A glutamine on one of the target's strands stood out in this binding site, because the binder's backbone held it from both sides, using CDR1 and CDR3. The target was a GNAT family acetyltransferase from Rhodocyclales, possibly a single domain of it, and the binder was a 114-residue nanobody. All structures and binding effects described here came from prediction, so they are informed estimates and not measurements.

Target sequence: MSDLRLLLASTDAEHCFAQELTKQNMEQLSKRHWGEWRSDVLSAHYPAWINFLISEGSEPIGYVGVEQKGEALSLHNLQIQDKYRNHGIGEWALREIAHQFPSCKSIEGSVFKDNRAVSFFKRQGFDVIGEDEHCLTIQKRT

Starting nanobody sequence: QVQLVESGGGLVQAGGSLRLSCAASGSITDIGLMGWYRQAPGKQRELVAAITYNGYTSYADSVKGRFTLSRDNAKNTVYLQMNSLKPEDTAVYYCNVKEGGSYWGQGTQVTVSS

The two are predicted to dock like this:
Amino acid sequence: MSDLRLLLASTDAEHCFAQELTKQNMEQLSKRHWGEWRSDVLSAHYPAWINFLISEGSEPIGYVGVEQKGEALSLHNLQIQDKYRNHGIGEWALREIAHQFPSCKSIEGSVFKDNRAVSFFKRQGFDVIGEDEHCLTIQKRT
Amino acid sequence: QVQLVESGGGLVQAGGSLRLSCAASGSITDIGLMGWYRQAPGKQRELVAAITYNGYTSYADSVKGRFTLSRDNAKNTVYLQMNSLKPEDTAVYYCNVKEGGSYWGQGTQVTVSS
């Protein structure tokens, strides 16, 4: 894990990797909460985001999608391939993203209430600042 | 609102060079991503190059090795150095900025004659 990099996604293959990994990780949660998975909604929003691959050497192993809204950085996706989870990559990615956007004072996101990532975000210093029927709104000041 | 001022387009012979610039102004702080797209007649707009605040770059395969993107964060300005220009580079080039949304310039024509 010593050769981690954030790389801007640019090719069709890289965009496909990001969106397919998101589907792999989120499809069952989305079906449980909303009754469906909507690839078309992801594809419609994806181009407006700043999309990074997480690479180990030349191998893509994860994806981070963000949107800068003034002083807040919206974290739309933090997705890591299953076999690379629990190796500190998520923590590393959050630090790198904060470094890339130094004028942002917070990172904000929305996470399904039963997503196992909730405990990860709390350990990373995110607070729950809101909720609806399905999701928590989380924020970390940076 | 973000305002974009593009410059540097024009007519050039094949093998020549041009330098495009795009300055962003308005209600902005750090601009997370700046870049260039292009659109030739009858074709879809395509990414040419993009650069993050800290200098991470991405280039379309068709321009790698010939085009270089850089930015001056103090001026919120991005520069595209286009070398070894080919007739197929002829297009309207659009500046794009992502800052709480996606903002586009008016476009600048680049024409490469054979």

Residues are numbered sequentially along each chain, with no antibody numbering scheme. In the starting model, the binder's Asp30, Gly32 and Gly100 made backbone hydrogen bonds to that glutamine, target Gln68. Binder Leu33 rested on target Leu8 and Ile50, while binder Lys98 donated a hydrogen bond to the backbone of target Pro47. CDR2 spread across target Leu6, Leu8, Phe52, His99, Gln100 and Pro102. Each candidate was made by mutating the incumbent, the best design up to that point, and was compared with it.

The first candidate changed serine 58 to leucine and glutamate 99 to aspartate, and it was expected to be a weaker binder. Ser58, in CDR2, had lain against target Leu8, and Glu99, in CDR3, had only grazed target Gln68 and Gly70. The mutant could not be placed reliably on the target, so there were no new contacts to interpret and neither mutation could be singled out. The starting design remained the incumbent.

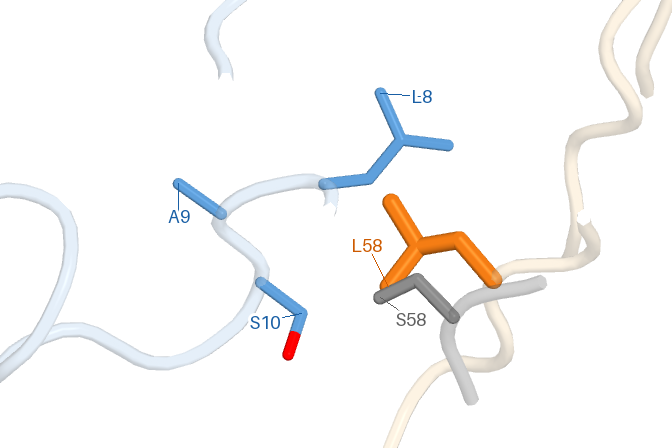
Serine 58 to leucine beside target Leu8, Ala9 and Ser10, with the old side chain in gray, the new one in orange and target residues in blue. Only one of the repeated predictions is pictured each time, with dashes for its possible hydrogen bonds; some don't hold up in repeat predictions, and the text doesn't count them.

Mutating glycine 32 to alanine and leucine 33 to phenylalanine, both in CDR1, gave a candidate expected to be a far weaker binder. Gly32 had bonded through its backbone to target Gln68, and Leu33 had fitted against target Leu8 and Ile50. Again the model gave no trustworthy arrangement of the complex. Both replacements added bulk, so crowding was a plausible cause, though it could not be assigned to either one.

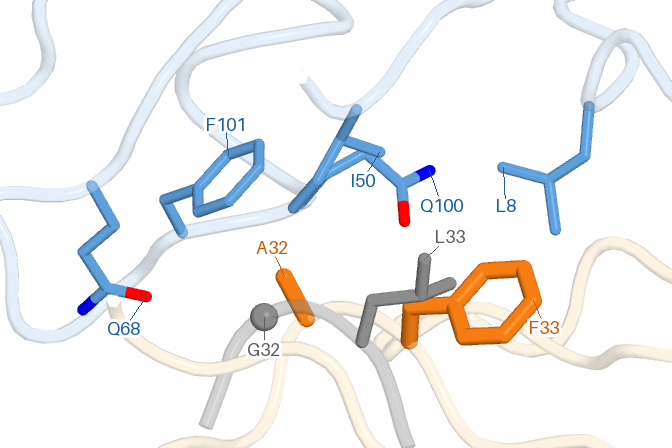
Glycine 32 to alanine and leucine 33 to phenylalanine, with target Leu8, Ile50, Gln68, Gln100 and Phe101.

With threonine 52 changed to serine, the expected binding strength stayed about the same. This CDR2 residue kept its contact with target Phe52, added one with Leu8 and formed a hydrogen bond to Gln100, which binder Tyr53 and Asn54 now also reached. The threonine methyl group seemed dispensable, but the extra contacts brought no clear advantage, and Thr52 was retained.

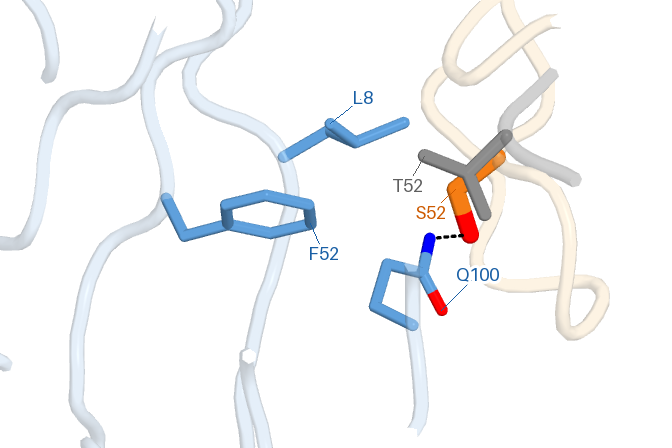
Threonine 52 to serine, shown with target Leu8, Phe52 and Gln100.

The next candidate changed glycine 100 to glutamate and was expected to bind about as well as the incumbent. The CDR3 hydrogen bond to the backbone of target Gln68 survived, and the new side chain lay against target Lys69. Elsewhere, binder Asn54 leaned on target His99 and binder Tyr56 bonded to target Glu96. An acid beside a lysine looks attractive, but exposed charges are already well solvated, which may explain the lack of gain. The mutation was not kept.

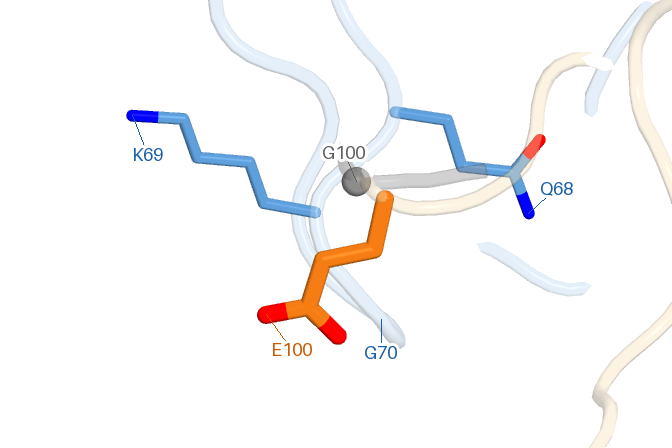
Glycine 100 to glutamate next to target Gln68, Lys69 and Gly70.

Changing tyrosine 56 to leucine produced a candidate expected to be a much stronger binder. In CDR2, the tyrosine had contacted target Leu6 and Gln100. The leucine kept Gln100 but exchanged Leu6 for Phe52, and binder Thr29 came to rest on target Gly70. A compact, branched hydrocarbon probably fitted beside the phenylalanine ring better than a long aromatic side chain with a polar tip. This single mutant became the incumbent.

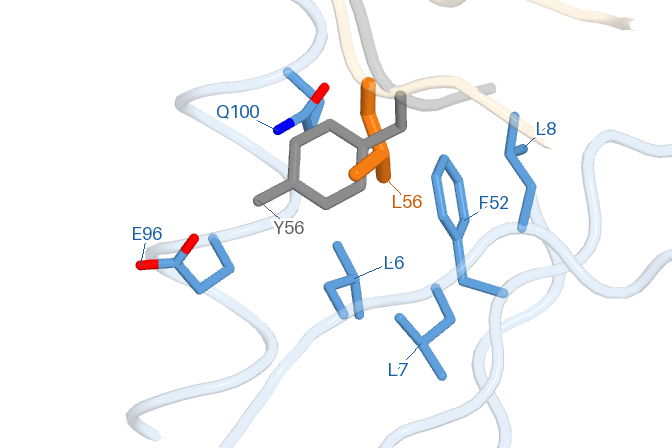
Tyrosine 56 to leucine among target Leu6, Leu7, Leu8, Phe52, Glu96 and Gln100.

A candidate with lysine 98 changed to arginine was expected to be a weaker binder. In the incumbent, this CDR3 lysine bonded to the backbones of target Pro47 and Trp49 and lay along Ala48 and Ile50. Arginine preserved the charge, the hydrogen bonds and the Ile50 contact, but lost Ala48. Its broad, flat guanidinium group may have fitted less closely than the small amino group of lysine. Lys98 stayed.

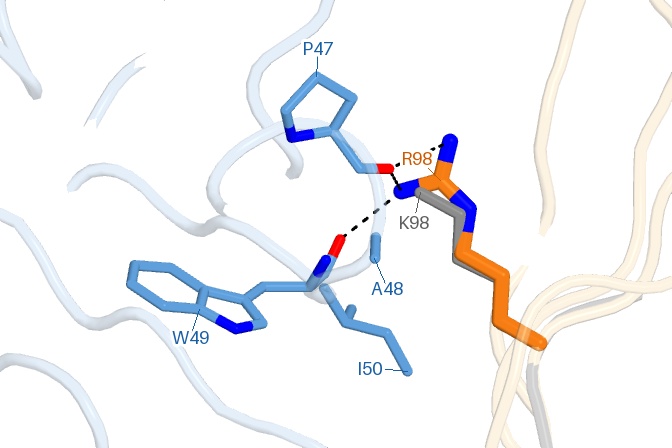
Lysine 98 to arginine, with target Pro47, Ala48, Trp49 and Ile50.

Serine 58 to glycine, combined with glutamate 99 to tyrosine, gave a design expected to be a stronger binder. Ser58 had touched target Leu8 and bonded to Ser10, whereas glycine scarcely reached either. At position 99, a glancing contact with target Gln68 became real packing. The binder also gave up the Thr29 contact with target Gly70 and the Lys98 bond to target Trp49. Replacing a charge with a ring that could cover Gln68 may have outweighed these losses, but the two mutations were not separated. Both entered the new incumbent.

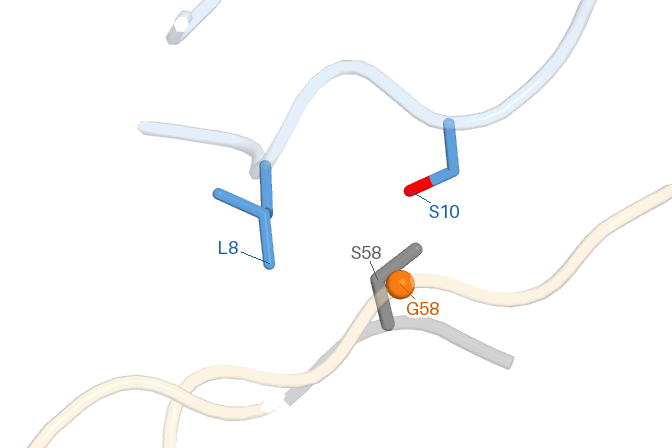
Serine 58 to glycine beside target Leu8 and Ser10.

When glycine 32 was changed to histidine and glycine 58 to tyrosine, the result was expected to be a weaker binder. His32 kept the backbone bond to target Gln68 and pressed its ring against Gln68 and Phe101, while Tyr58 met target Ser10. Binder Tyr99 gained target Gly70, but binder Thr52 lost target Phe52 and binder Lys98 lost target Ala48. The added bulk at one or both positions may have nudged the nanobody off its existing contacts. Both glycines were retained.

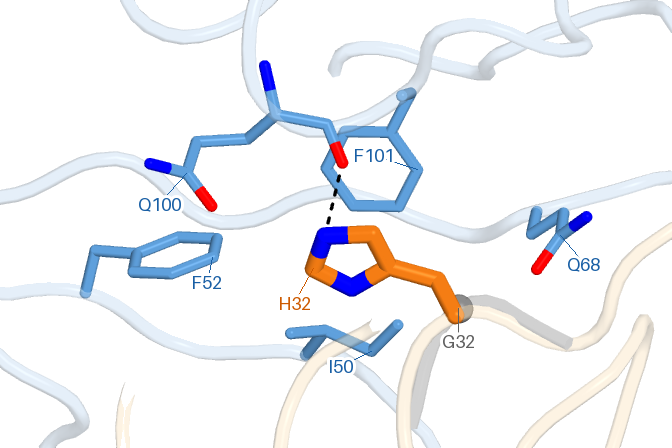
Glycine 32 to histidine, shown with target Ile50, Phe52, Gln68, Gln100 and Phe101.

Another candidate returned glycine 58 to serine and changed tyrosine 99 to leucine, with little change in expected binding. Ser58 regained target Leu8, Leu99 covered target Gln68 as the tyrosine had, and binder Lys98 recovered its bond to the backbone of target Trp49. Unless the two effects cancelled, neither glycine at 58 nor an aromatic ring at 99 was essential. The incumbent stood.

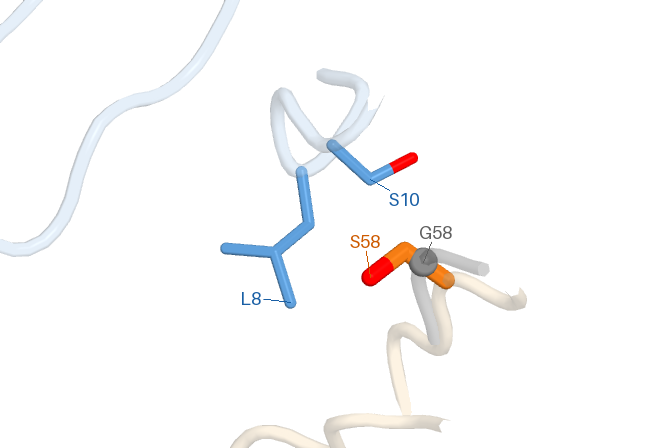
Glycine 58 to serine near target Leu8 and Ser10.

Threonine 29 to serine was likewise expected to be neutral for binding. This CDR1 threonine had only brushed target Gln68 and Ser103, and the serine brushed Ser103 alone. Removing a methyl group at the rim of the interface apparently mattered little, and the mutation was not adopted.

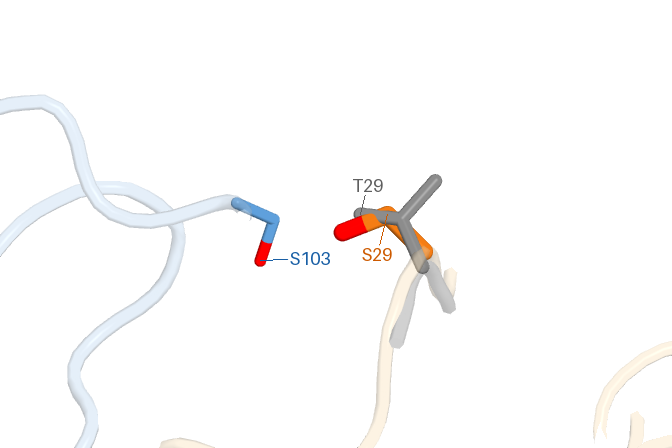
Threonine 29 to serine, with target Ser103.

The candidate carrying tyrosine 99 to glycine and glycine 100 to leucine was expected to be a weaker binder. Without a side chain, position 99 hardly reached target Gln68. Leu100 lay against target Gly70 but no longer made the backbone bond to Gln68, although binder Leu56 picked up target Leu6. Glutamate at 100 had earlier kept that bond at no apparent cost, so the likely problem was the loosened hold of CDR3 on Gln68, and not simply the presence of a side chain. Neither mutation was carried forward.

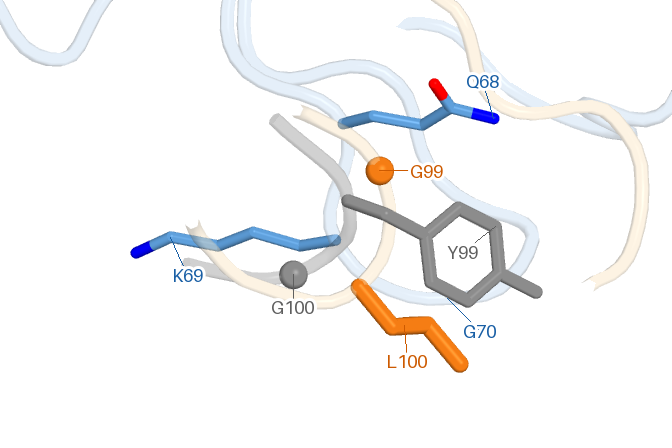
Tyrosine 99 to glycine and glycine 100 to leucine, alongside target Gln68, Lys69 and Gly70.

Changing threonine 57 to valine and tyrosine 99 to asparagine left a design expected to be about as strong a binder as the incumbent. Position 57, in CDR2, only skimmed target Leu8 with either side chain. Asn99 largely withdrew from target Gln68, and binder Leu56 again reached target Leu6. This cast doubt on the importance of side-chain packing at 99 and pointed to the backbone bond at 100 as the more valuable link. The incumbent was unchanged.

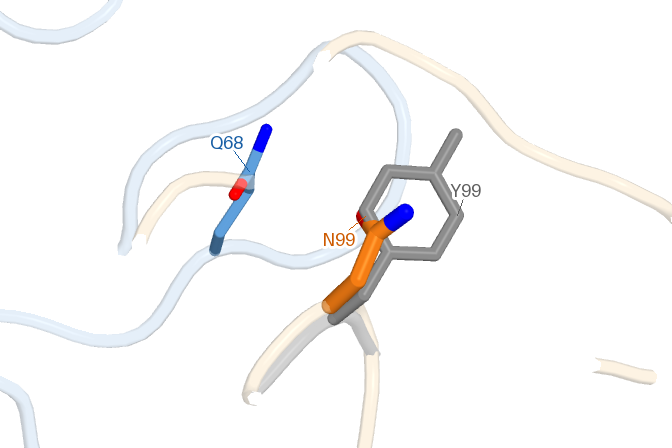
Tyrosine 99 to asparagine beside target Gln68.

For leucine 33 to valine, no clear difference in binding was expected. The shorter side chain held on to target Ile50 but lost Leu8, and binder Lys98 lost its bond to target Pro47. Meanwhile, binder Thr29 formed a backbone bond to target Ser103 and binder Tyr99 met target Gly70. These shifts may have balanced out, leaving a smaller aliphatic residue acceptable here. Leu33 was kept.

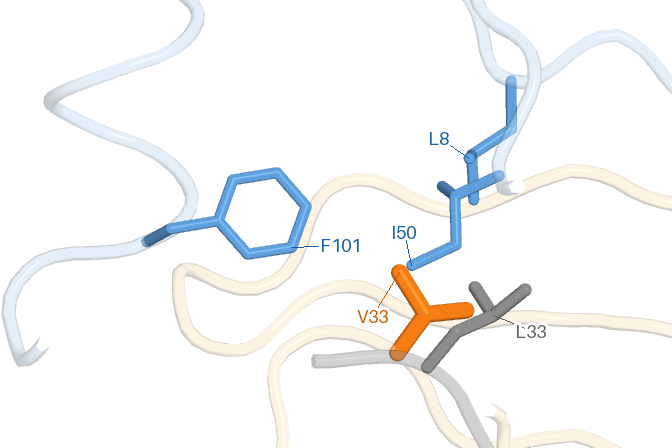
Leucine 33 to valine, with target Leu8, Ile50 and Phe101.

Glycine 32 to tryptophan, together with glycine 58 to serine, yielded a candidate expected to be a far weaker binder. In place of the glycine's backbone bond, Trp32 made a hydrogen bond to target Gln68 and lodged against Ile50, Gln68, Leu73 and Phe101. Ser58 returned to target Leu8, while binder Lys98 lost target Ala48. Because serine at 58 had been tolerated in other designs, the tryptophan was the likelier cause. Its many contacts may have reflected crowding more than fit, and the candidate was discarded.

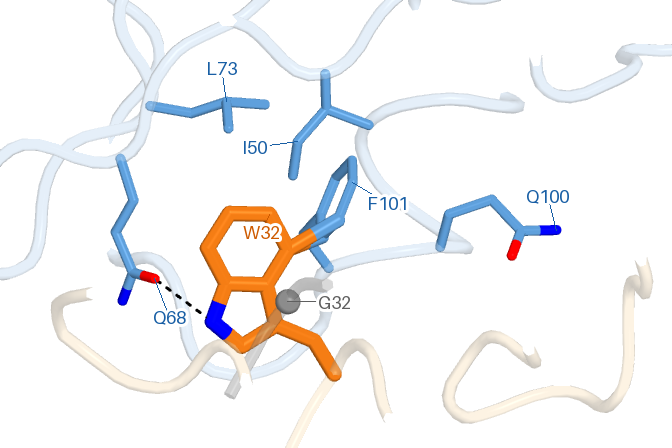
Glycine 32 to tryptophan among target Ile50, Gln68, Leu73, Gln100 and Phe101.

With aspartate 30 changed to serine, expected binding was essentially unaltered. Both residues bonded to target Gln68 through the CDR1 backbone and also bonded to target Ser103. The serine traded packing against Ser103 for a bond to its backbone, and binder Leu56 touched target Leu6. A small polar side chain seemed sufficient, with or without a charge, and Asp30 remained.

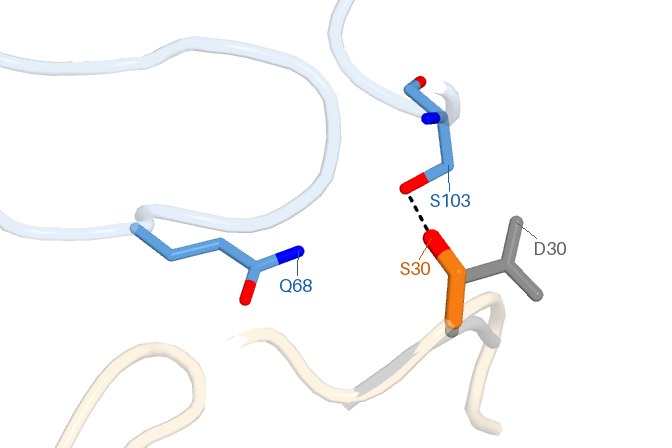
Aspartate 30 to serine near target Gln68 and Ser103.

Mutating asparagine 54 to arginine gave a candidate expected to be a stronger binder. The CDR2 asparagine had bonded to the backbone of target His99. Arginine preserved that bond while lying across His99, Gln100 and Pro102, and binder Leu56 gained target Leu6. The long side chain probably helped by covering the end of this helix and the adjoining loop while still donating a hydrogen bond. This candidate became the incumbent.

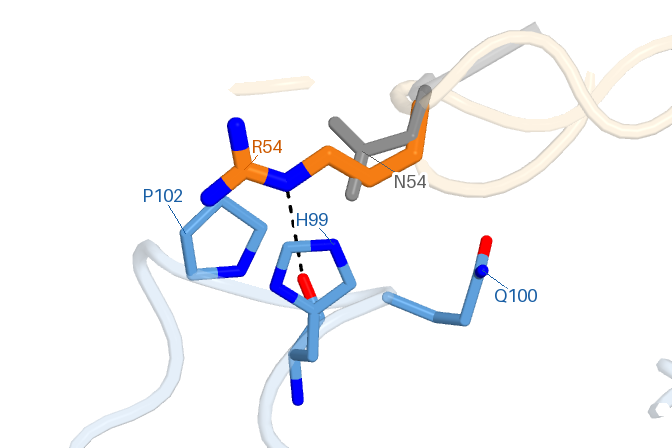
Asparagine 54 to arginine, with target His99, Gln100 and Pro102.

A candidate with alanine 50 changed to threonine was expected to bind much as the incumbent did. Both side chains, in CDR2, sat at the fringe of target Leu8, although binder Leu56 now contacted that leucine. There appeared to be room for the larger residue but little to gain from it, so Ala50 stayed.

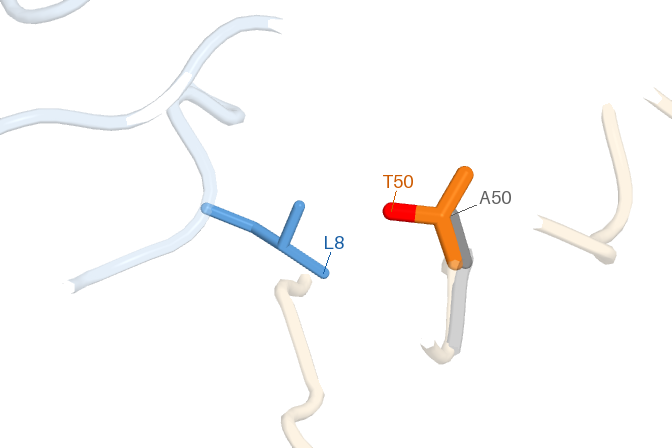
Alanine 50 to threonine beside target Leu8.

The best design overall therefore carried four mutations: asparagine 54 to arginine, tyrosine 56 to leucine, serine 58 to glycine and glutamate 99 to tyrosine. Its interface was predicted with confidence, and it was expected to be a far stronger binder than the starting nanobody.

Final nanobody sequence: QVQLVESGGGLVQAGGSLRLSCAASGSITDIGLMGWYRQAPGKQRELVAAITYRGLTGYADSVKGRFTLSRDNAKNTVYLQMNSLKPEDTAVYYCNVKYGGSYWGQGTQVTVSS

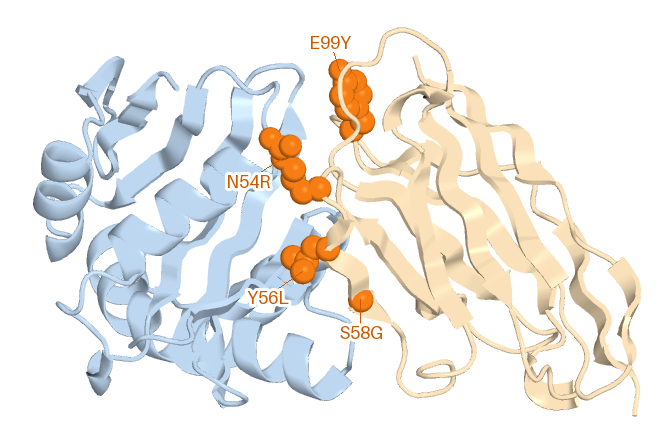
The whole final complex, with the target in pale blue, the binder in pale orange and the side chains that differ from the start as orange spheres.

Taken together, the predictions favored a binder that held target Gln68 through its backbone at positions 30, 32 and 100, and covered the hydrophobic strand residues Leu6, Leu8, Ile50 and Phe52 with modest side chains. Leucine at binder position 56, against target Phe52, gave the largest predicted gain. Position 33 accepted leucine or valine against target Ile50, and position 52 accepted threonine or serine. Among the longer polar side chains, the predictions preferred arginine at 54, lying across target His99, Gln100 and Pro102, but lysine at 98, beside target Pro47 to Ile50. Position 30 was served by a small polar residue, position 58 by glycine or serine, and position 99 by tyrosine, leucine or asparagine, while conservative mutations at 29, 50 and 57 appeared to matter little.

The predictions argued against any side chain at position 32, bulky residues at 33 or 58, and CDR3 mutations that broke the backbone bond to target Gln68, although all of these were seen only in paired mutations. Added contacts alone were a poor guide, and the favored side chains were those that appeared to fit the target without disturbing the binder's backbone hold on it.